# Side-chain changes in a nanobody against a Paenibacillus HigA antidote protein

The target is a HigA-family addiction module antidote protein from Paenibacillus, possibly one domain of it: MSLSNQYKAGVAIPPGETIQEVIEDREITVIQLAKGIELHEELTKGLLTGKVRITPDIANRLEQFLEIGHSFWLNLERNYNETLLRLWDQNMAVNGGEGAE

The starting binder is a 124-residue nanobody: EVQLVESGGGLVQPGGSLRLSCAASGRISDFIIKGWYRQAPGKGRELVAGIHRLIDRPGYADSVKGRFTISRDNAKNTLYLQMNSLRPEDTAVYYCAFSSSPGVDVPEGAFDYWGQGTLVTVSS

Predicted structure:
């Protein structure tokens, strides 16, 4: 029996939650992360909160510092973006009609 | 804390156009979601158009697609709504709203900051 996975997430989880778990496990501060990946603290905080995209360049920087492959980060980012787009489209279709009072 | 002020509303005949502006007291590029809602008399607020920083295209309610265009000018910290081919059912108070959260379940209550609104009346 072969079934495709038809469950779709109801919430988009940014890759930054995974980054946060990794640095907490390793006792790395946000300042140390920013220095290690050679990005400004503000941009690094944006990665952690899902406000900034993980580009291929950022994924390589994460790989070099955290020793977790860049493709892992890019896959998380792709899944995040796909979920965002799906929920965005759903919300516009639902909220475009008359609301109940 | 950020303050949002809408302007550009007014009385217009059906088929007319208006351009709404939303001036922000802070950098609008800091916000992930920027949108326009409207509230017609006796109805709840409804999402009209939105921009999500991480999504390649604006979103529009089906009722306004092809007629309304959302845009922004980050340098002026201003969000715009160009409304063309206006209809009487577009009559409402229009609000801009910003969210600093990347979450995309964007019901009315998910936005952190709201303007006080600008009235648009489309009347023959």
């Amino acid at each position: 029996m072969s079934l495709s996975n038809q469950y779709k997430a109801g919430v988009a989880i940014p890759p930054g939650e995974t980054i946060q778990e990794v640095i907490e496990d390793r006792e790395i501060t946000v300042i140390q992360l920013a220095k290690g990946i050679e990005l400004h603290e503000e941009l690094t905080k944006g990665l952690l909160t899902g406000k900034v995209r993980i580009t291929p360049d950022i994924a390589n920087r994460l790989e070099q510092f955290l020793e977790i492959g860049h493709s892992f980060w890019l896959n998380l980012e792709r899944n995040y973006n796909e979920t965002l787009l799906r929920l965005w489209d759903q919300n516009m279709a639902v909220n475009g009609g008359e609301g109940a009072e | 804390e950020v303050q949002l002020v809408e302007s550009g509303g007014g009385l217009v005949q059906p088929g007319g156009s208006l351009r709404l502006s939303c001036a922000a007291s802070g950098r609008i590029s800091d916000f992930i979601i920027k949108g326009w809602y409207r509230q017609a008399p006796g109805k709840g607020r409804e999402l009209v158009a939105g921009i999500h920083r991480l999504i390649d295209r604006p979103g529009y309610a089906d009722s306004v697609k092809g007629r309304f265009t959302i845009s922004r000018d980050n340098a002026k910290n201003t969000l715009y709504l160009q409304m063309n081919s206006l209809r009487p059912e577009d009559t409402a108070v229009y609000y801009c709203a910003f969210s600093s959260s990347p979450g995309v379940d964007v019901p009315e209550g998910a936005f952190d900051y709201w303007g006080q609104g600008t009235l648009v009346t489309v009347s023959s």

The site combines a helical stretch of the target, including Leu84, Leu85, Leu87, Trp88, Asp89, Asn91, Met92 and Asn95, with a loop carrying Gly50, Lys51 and Arg53. The binder's CDR2 and CDR3 reach both parts, helped by CDR1 and the framework.

All structures and shifts in binding here are computed, and none is measured. Numbering is sequential along each chain, with no antibody scheme. Each candidate is built on the current lead, initially the starting binder.

## p.Leu54Tyr and p.Gly59Ser

In CDR2, Leu54 packs against target Tyr80 and Leu84, and its backbone hydrogen-bonds to target Arg53. Gly59 grazes target Trp88 and Met92. Predicted affinity after p.Leu54Tyr and p.Gly59Ser stands below that of the current lead. No reliable pose emerges, so crowding at either position is only a guess.

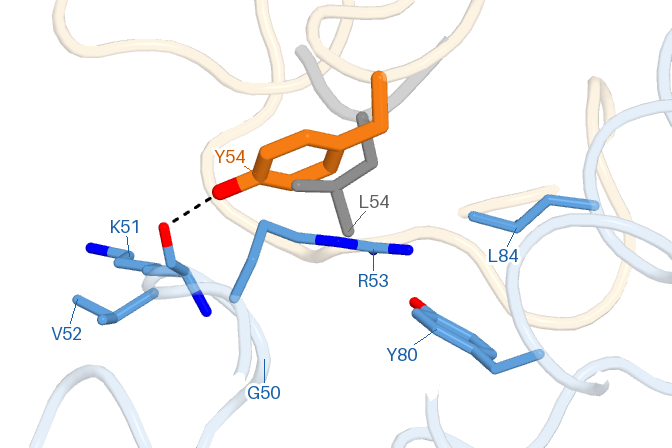
Binder p.Leu54Tyr near target Arg53, Tyr80 and Leu84, with the old side chain gray, the new one orange and target residues blue. Only one of the repeated predictions is pictured each time, with dashes for its possible hydrogen bonds; the description keeps to bonds found in a majority of the models.

## p.Ser100Val

Ser100 in CDR3 only brushes target Lys51. Once p.Ser100Val is made, the modelled interaction is about as strong as in the current lead. Valine brushes the same lysine, suggesting that the hydroxyl contributes little. The lead stays.

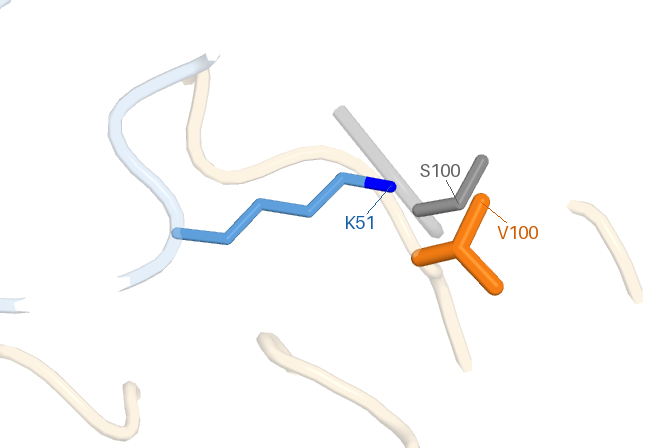
Binder p.Ser100Val beside target Lys51.

## p.Pro102Thr and p.Val104Thr

In CDR3, Pro102 rests on target Gly50, and Val104 on target Leu84 and Leu87. Assuming the binder acquires p.Pro102Thr and p.Val104Thr, the complex is predicted to be about as stable as before.

Thr102 lies against target Lys51. Thr104 keeps both leucines, adds Trp88 and hydrogen-bonds to Asn91 through backbone and side chain. Binder Val106 also gains packing on target Trp88, Met92 and Asn95. These extra contacts bring no net benefit, and neither change is kept.

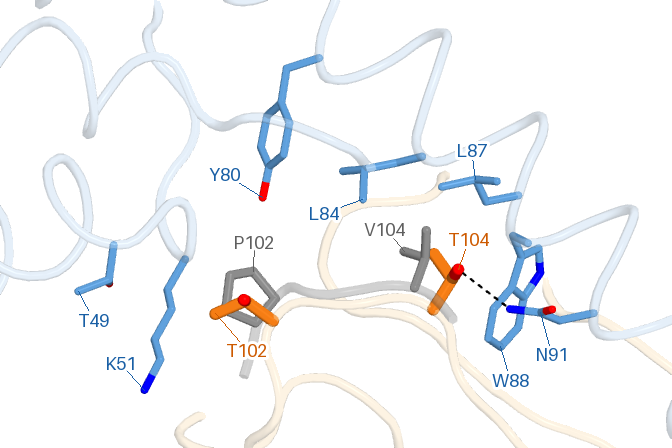
Binder p.Val104Thr and p.Pro102Thr with target Lys51, Leu84, Leu87, Trp88 and Asn91.

## p.Ile55Ser and p.Asp56Pro

Ile55 in CDR2 sits against target Leu84, Leu85 and Trp88, while Asp56 forms a salt bridge with target Arg53. Given p.Ile55Ser and p.Asp56Pro, the model expects greatly diminished binding and finds no dependable pose. Lost hydrophobic bulk, lost charge or proline's backbone restriction could each be responsible.

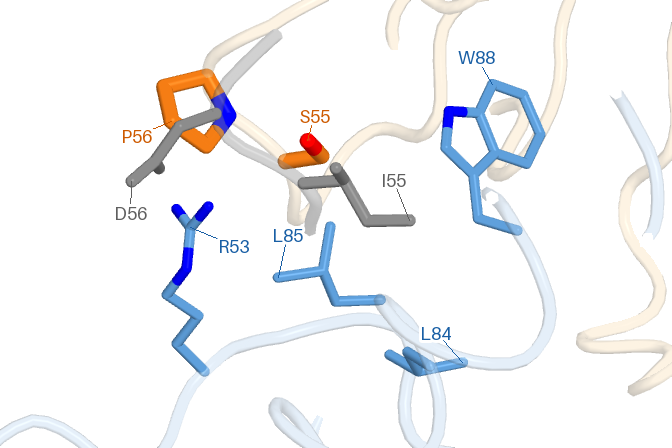
Binder p.Ile55Ser and p.Asp56Pro laid onto the earlier pose, with target Arg53, Leu84, Leu85 and Trp88.

## p.Gly50Tyr and p.Leu54Ile

Binder Gly50 in CDR2 skims target Trp88 and Met92, and Leu54 contacts target Arg53, Tyr80 and Leu84. Following p.Gly50Tyr and p.Leu54Ile, this binder is predicted to bind far more weakly. Its placement is uncertain. Tyrosine may not fit where glycine sits, or isoleucine's branch near the backbone may disturb the loop.

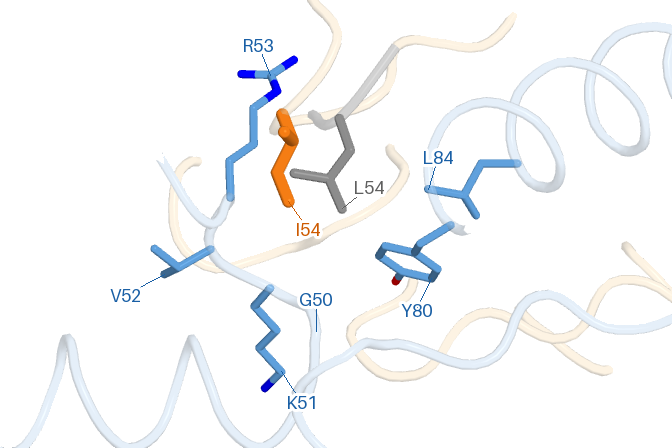
Binder p.Leu54Ile laid onto the earlier pose, near target Arg53, Tyr80 and Leu84.

## p.Gly109Ser

Gly109 in CDR3 makes no lasting target contact. Computed affinity after p.Gly109Ser stands roughly level with that of the current lead. Serine makes no steady contact either. Binder Val106 gains target Trp88 while Pro102 loses target Gly50, perhaps an even trade. The change is not kept.

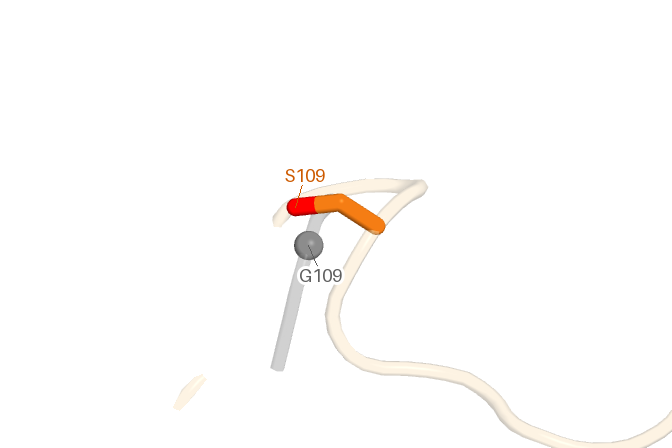
Binder p.Gly109Ser, with no target residue close enough to draw.

## p.Arg53Tyr and p.Gly59Arg

The binder's own Arg53, in CDR2, hydrogen-bonds to the backbone of target Lys51. Gly59 lies just beside target Trp88 and Met92. Once p.Arg53Tyr and p.Gly59Arg are made, the predicted interaction is severely undermined, with no trustworthy pose. Tyrosine may miss the hydrogen bond, and arginine may overfill position 59.

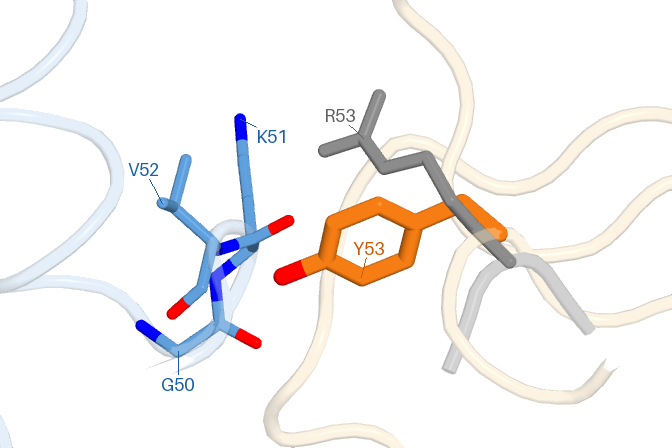
Binder p.Arg53Tyr laid onto the earlier pose, with target Gly50, Lys51 and Val52.

## p.Asp30Arg

Asp30 in CDR1 has no steady partner on the target. Assuming the binder acquires p.Asp30Arg, the complex is expected to be about as stable as before. Arginine finds no partner either, which probably explains why reversing the charge matters so little. The lead is unchanged.

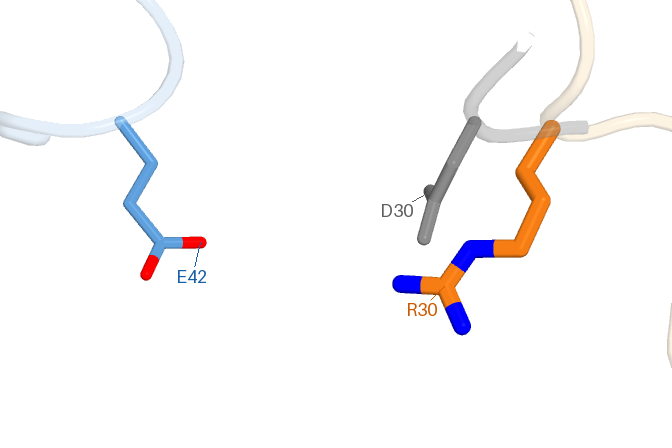
Binder p.Asp30Arg with target Glu42.

## p.Ile32Glu and p.Val106Ser

Ile32 in CDR1 leans on target Lys51, and Val106 in CDR3 lightly touches target Asn91. Given p.Ile32Glu and p.Val106Ser, the model expects sharply diminished binding and cannot settle on a pose. Glutamate beside lysine looks attractive, but both changes remove nonpolar surface, which may matter more.

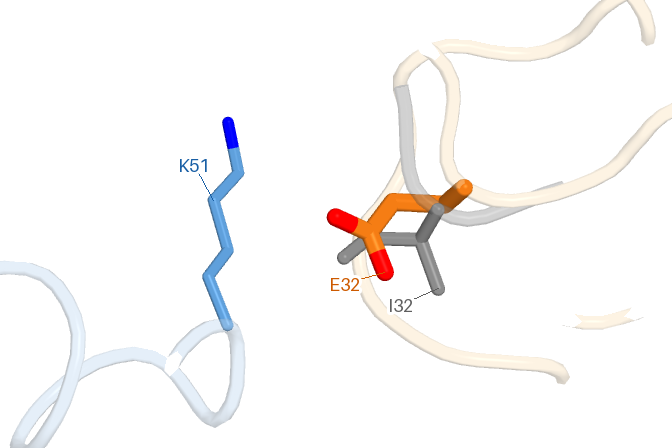
Binder p.Ile32Glu beside target Lys51.

## p.Ile32Tyr and p.Gly59Lys

These changes replace Ile32, against target Lys51, and Gly59, next to target Trp88 and Met92. Following p.Ile32Tyr and p.Gly59Lys, this binder is predicted to bind more weakly. Both add bulk, but the pose is too uncertain to show whether either clashes.

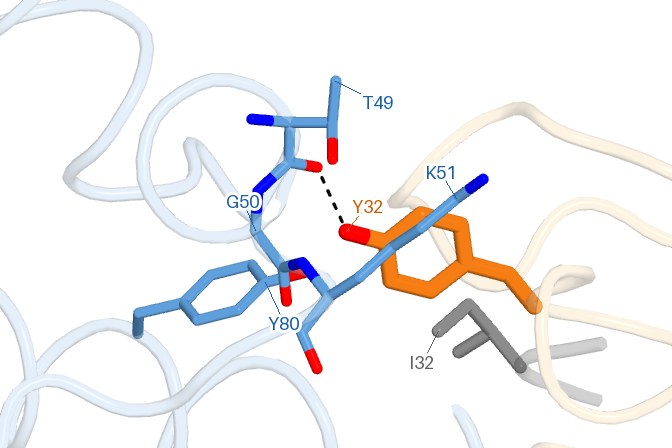
Binder p.Ile32Tyr with target Thr49, Gly50, Lys51 and Tyr80.

## p.Pro58Ala and p.Val104Thr

Pro58 in CDR2 grazes target Trp88, and Val104 packs against target Leu84 and Leu87. Predicted affinity after p.Pro58Ala and p.Val104Thr stands far above that of the current lead, so this candidate takes over with both changes.

Ala58 still only grazes Trp88. Thr104 again keeps the leucines, adds Trp88 and hydrogen-bonds to Asn91. Threonine has nearly valine's shape plus a hydroxyl, which suits a hydrophobic patch bordered by an amide. Binder Arg57 gains packing on target Leu85 and Trp88, and Leu54 on Lys51, while Pro102 leaves target Gly50.

Removing the proline may let CDR2 settle, or the earlier p.Pro102Thr may have masked a benefit from Thr104. Neither change is tested alone, so the credit belongs to the pair.

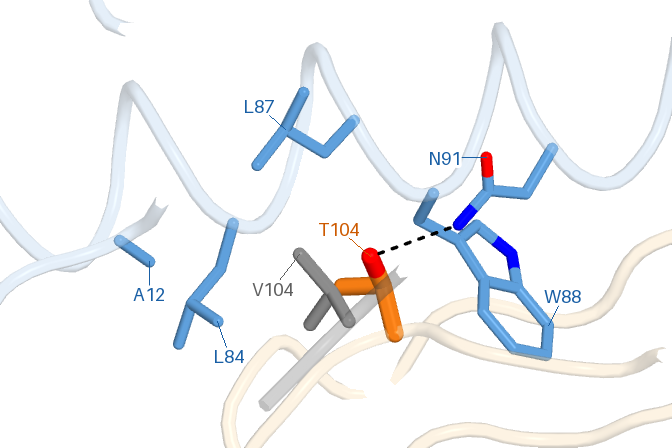
Binder p.Val104Thr among target Leu84, Leu87, Trp88 and Asn91.

## p.Gly59Phe

In the new lead, Gly59 still skims target Trp88 and Met92. Once p.Gly59Phe is made, the modelled interaction is badly undermined, and no credible pose remains. This change comes alone, suggesting that the position lacks room for the ring or needs glycine's backbone freedom.

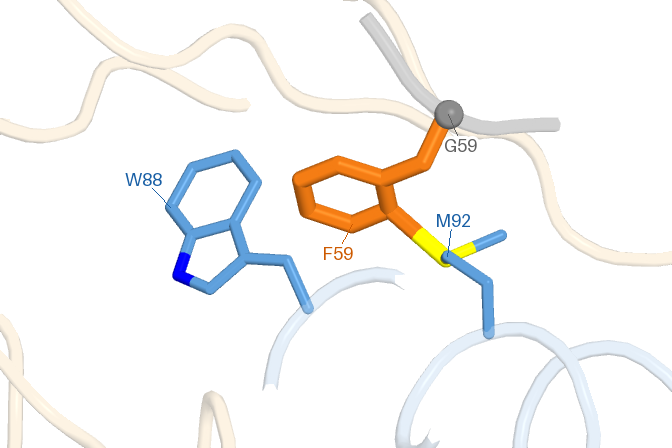
Binder p.Gly59Phe with target Trp88 and Met92.

## p.His52Phe

His52 in CDR2 packs against target Trp88. Assuming the binder acquires p.His52Phe, the complex is predicted to be much less stable. No reliable pose is available to explain this, but histidine's smaller size or polar ring nitrogens may matter beyond aromatic packing.

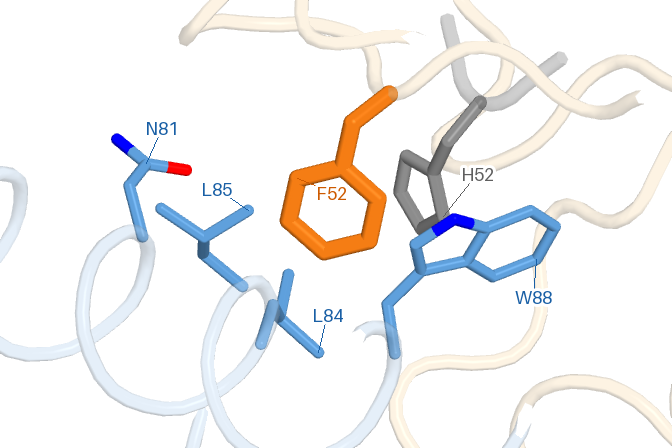
Binder p.His52Phe near target Asn81, Leu84, Leu85 and Trp88.

## p.Gly59His

Gly59 makes only glancing contact with target Trp88 and Met92. Given p.Gly59His, the model expects greatly diminished binding. Histidine does pack against both, but binder Leu47 loses target Asn95, Leu54 loses Lys51 and Arg57 loses Leu85. The ring seems to gain local contact by wedging the surrounding surfaces apart.

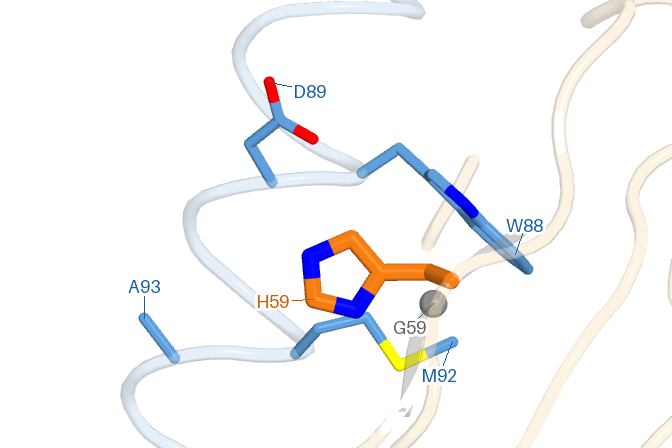
Binder p.Gly59His with target Trp88, Asp89, Met92 and Ala93.

## p.Val106Thr

In the current lead, Val106 nestles against target Trp88, Asn91, Met92 and Asn95. Following p.Val106Thr, this binder is predicted to bind much more weakly.

Thr106 holds no steady contact, and the pose shifts. Binder Thr104 forms a backbone hydrogen bond with target Ala12 and Pro107 meets Asn91, while Arg57 loses Leu85 and Trp88 and Leu54 loses Lys51. Unlike position 104, this spot apparently needs a fully nonpolar side chain, perhaps because a buried hydroxyl finds no partner.

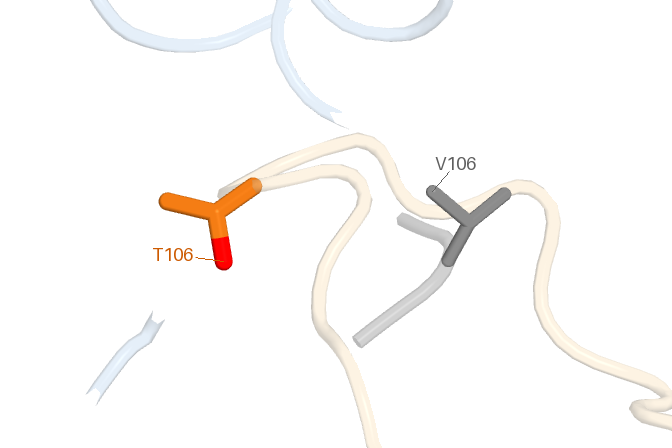
Binder p.Val106Thr with the old binder laid onto the new pose and no target residue close enough to draw.

## p.Pro102Tyr

Pro102 now rests on target Lys51. Computed affinity after p.Pro102Tyr stands far below that of the current lead. Tyrosine packs against target Pro14 instead. Since threonine appears tolerated in an earlier pair, bulk is a likelier problem than losing proline itself.

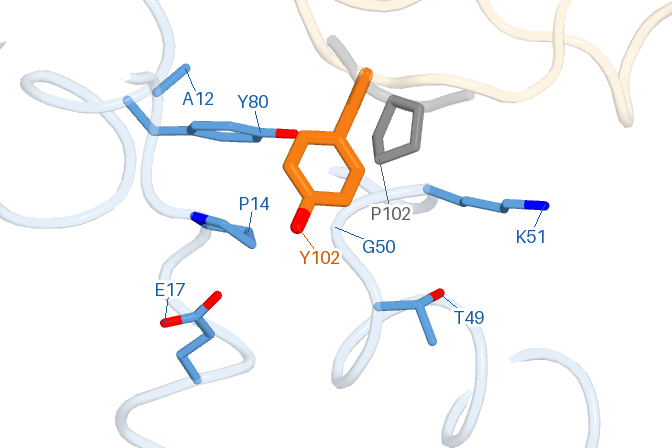
Binder p.Pro102Tyr with target Pro14, Gly50, Lys51 and Tyr80.

## p.Gly59Leu

Leucine replaces the glycine bordering target Trp88 and Met92. Once p.Gly59Leu is made, the predicted interaction is heavily undermined.

Leu59 contacts target Trp88, Asn91 and Ala93 in a shifted pose. Other CDR2 contacts form, including His52 with target Leu84, but binder Leu47 loses Met92, Leu54 loses Lys51 and Arg57 loses Trp88. As with phenylalanine and histidine, there seems to be too little room.

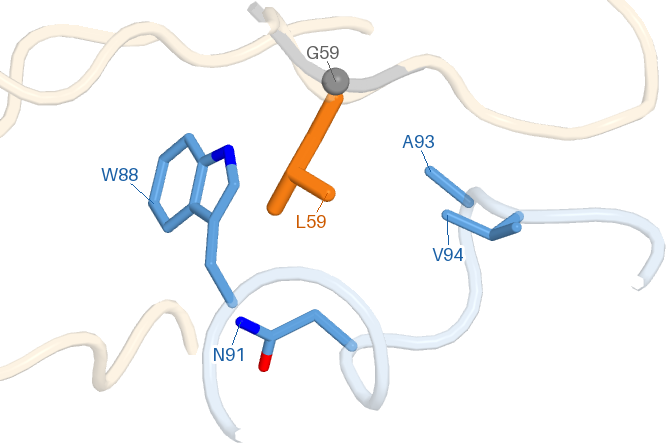
Binder p.Gly59Leu with the old binder laid onto the new pose, near target Trp88, Asn91 and Ala93.

## p.Pro107Arg

Pro107 in CDR3 packs against target Asn95. Assuming the binder acquires p.Pro107Arg, the complex is predicted to be more stable, and this candidate becomes the lead.

Arginine only brushes Asn95, and binder Leu54 loses target Lys51, so the contacts do not explain the gain. A freer backbone or attraction to the target's acidic tail is possible but unconfirmed.

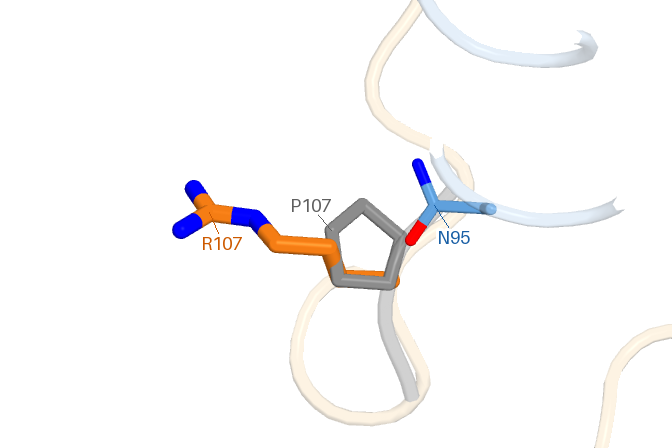
Binder p.Pro107Arg beside target Asn95.

## The resulting design

The best design carries p.Pro58Ala, p.Val104Thr and p.Pro107Arg: EVQLVESGGGLVQPGGSLRLSCAASGRISDFIIKGWYRQAPGKGRELVAGIHRLIDRAGYADSVKGRFTISRDNAKNTLYLQMNSLRPEDTAVYYCAFSSSPGTDVREGAFDYWGQGTLVTVSS

It is predicted to bind far better than the starting binder, with a confidently modelled interface.

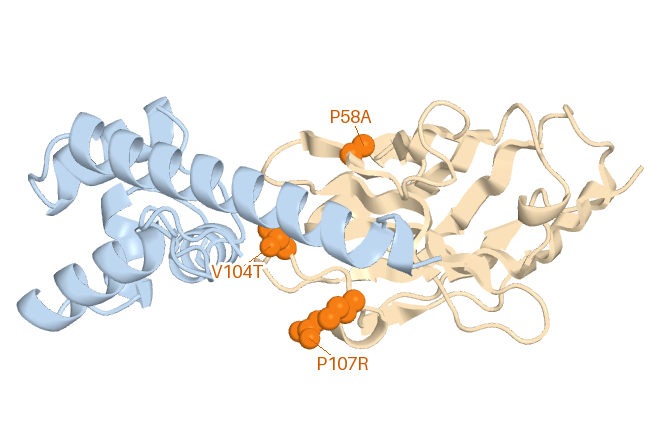
The whole final complex, with the target pale blue, the binder pale orange and side chains that differ from the start as orange spheres.

## What this target wants from a binder

The predictions favor close, mostly nonpolar packing around target Trp88 and the neighboring Leu84, Leu85, Leu87 and Met92. Binder Ile33, Leu47, His52, Leu54, Ile55 and Val106 provide it, with histidine preferred over phenylalanine at 52 and valine over threonine at 106.

Polar groups are favored where they have partners. Thr104, kept together with Ala58, covers the leucines while bonding to target Asn91. Binder Arg57 pairs with target Asp89, and framework Asp62 makes a backbone hydrogen bond to target Gly96. At the target loop, binder Arg53 bonds to the Lys51 backbone, Leu54's backbone bonds to target Arg53, and Ile32 and Pro102 rest on Lys51. Arginine is favored over proline at 107, for unclear reasons.

The predictions argue for keeping glycine at 59, since every candidate replacing it fares worse, and for avoiding tyrosine at 102 or a hydroxyl at 106. Losses involving binder positions 32, 50 and 53 to 56 come only from paired changes, so they warrant caution without identifying a culprit. The changes tried at 30, 100 and 109 make little predicted difference.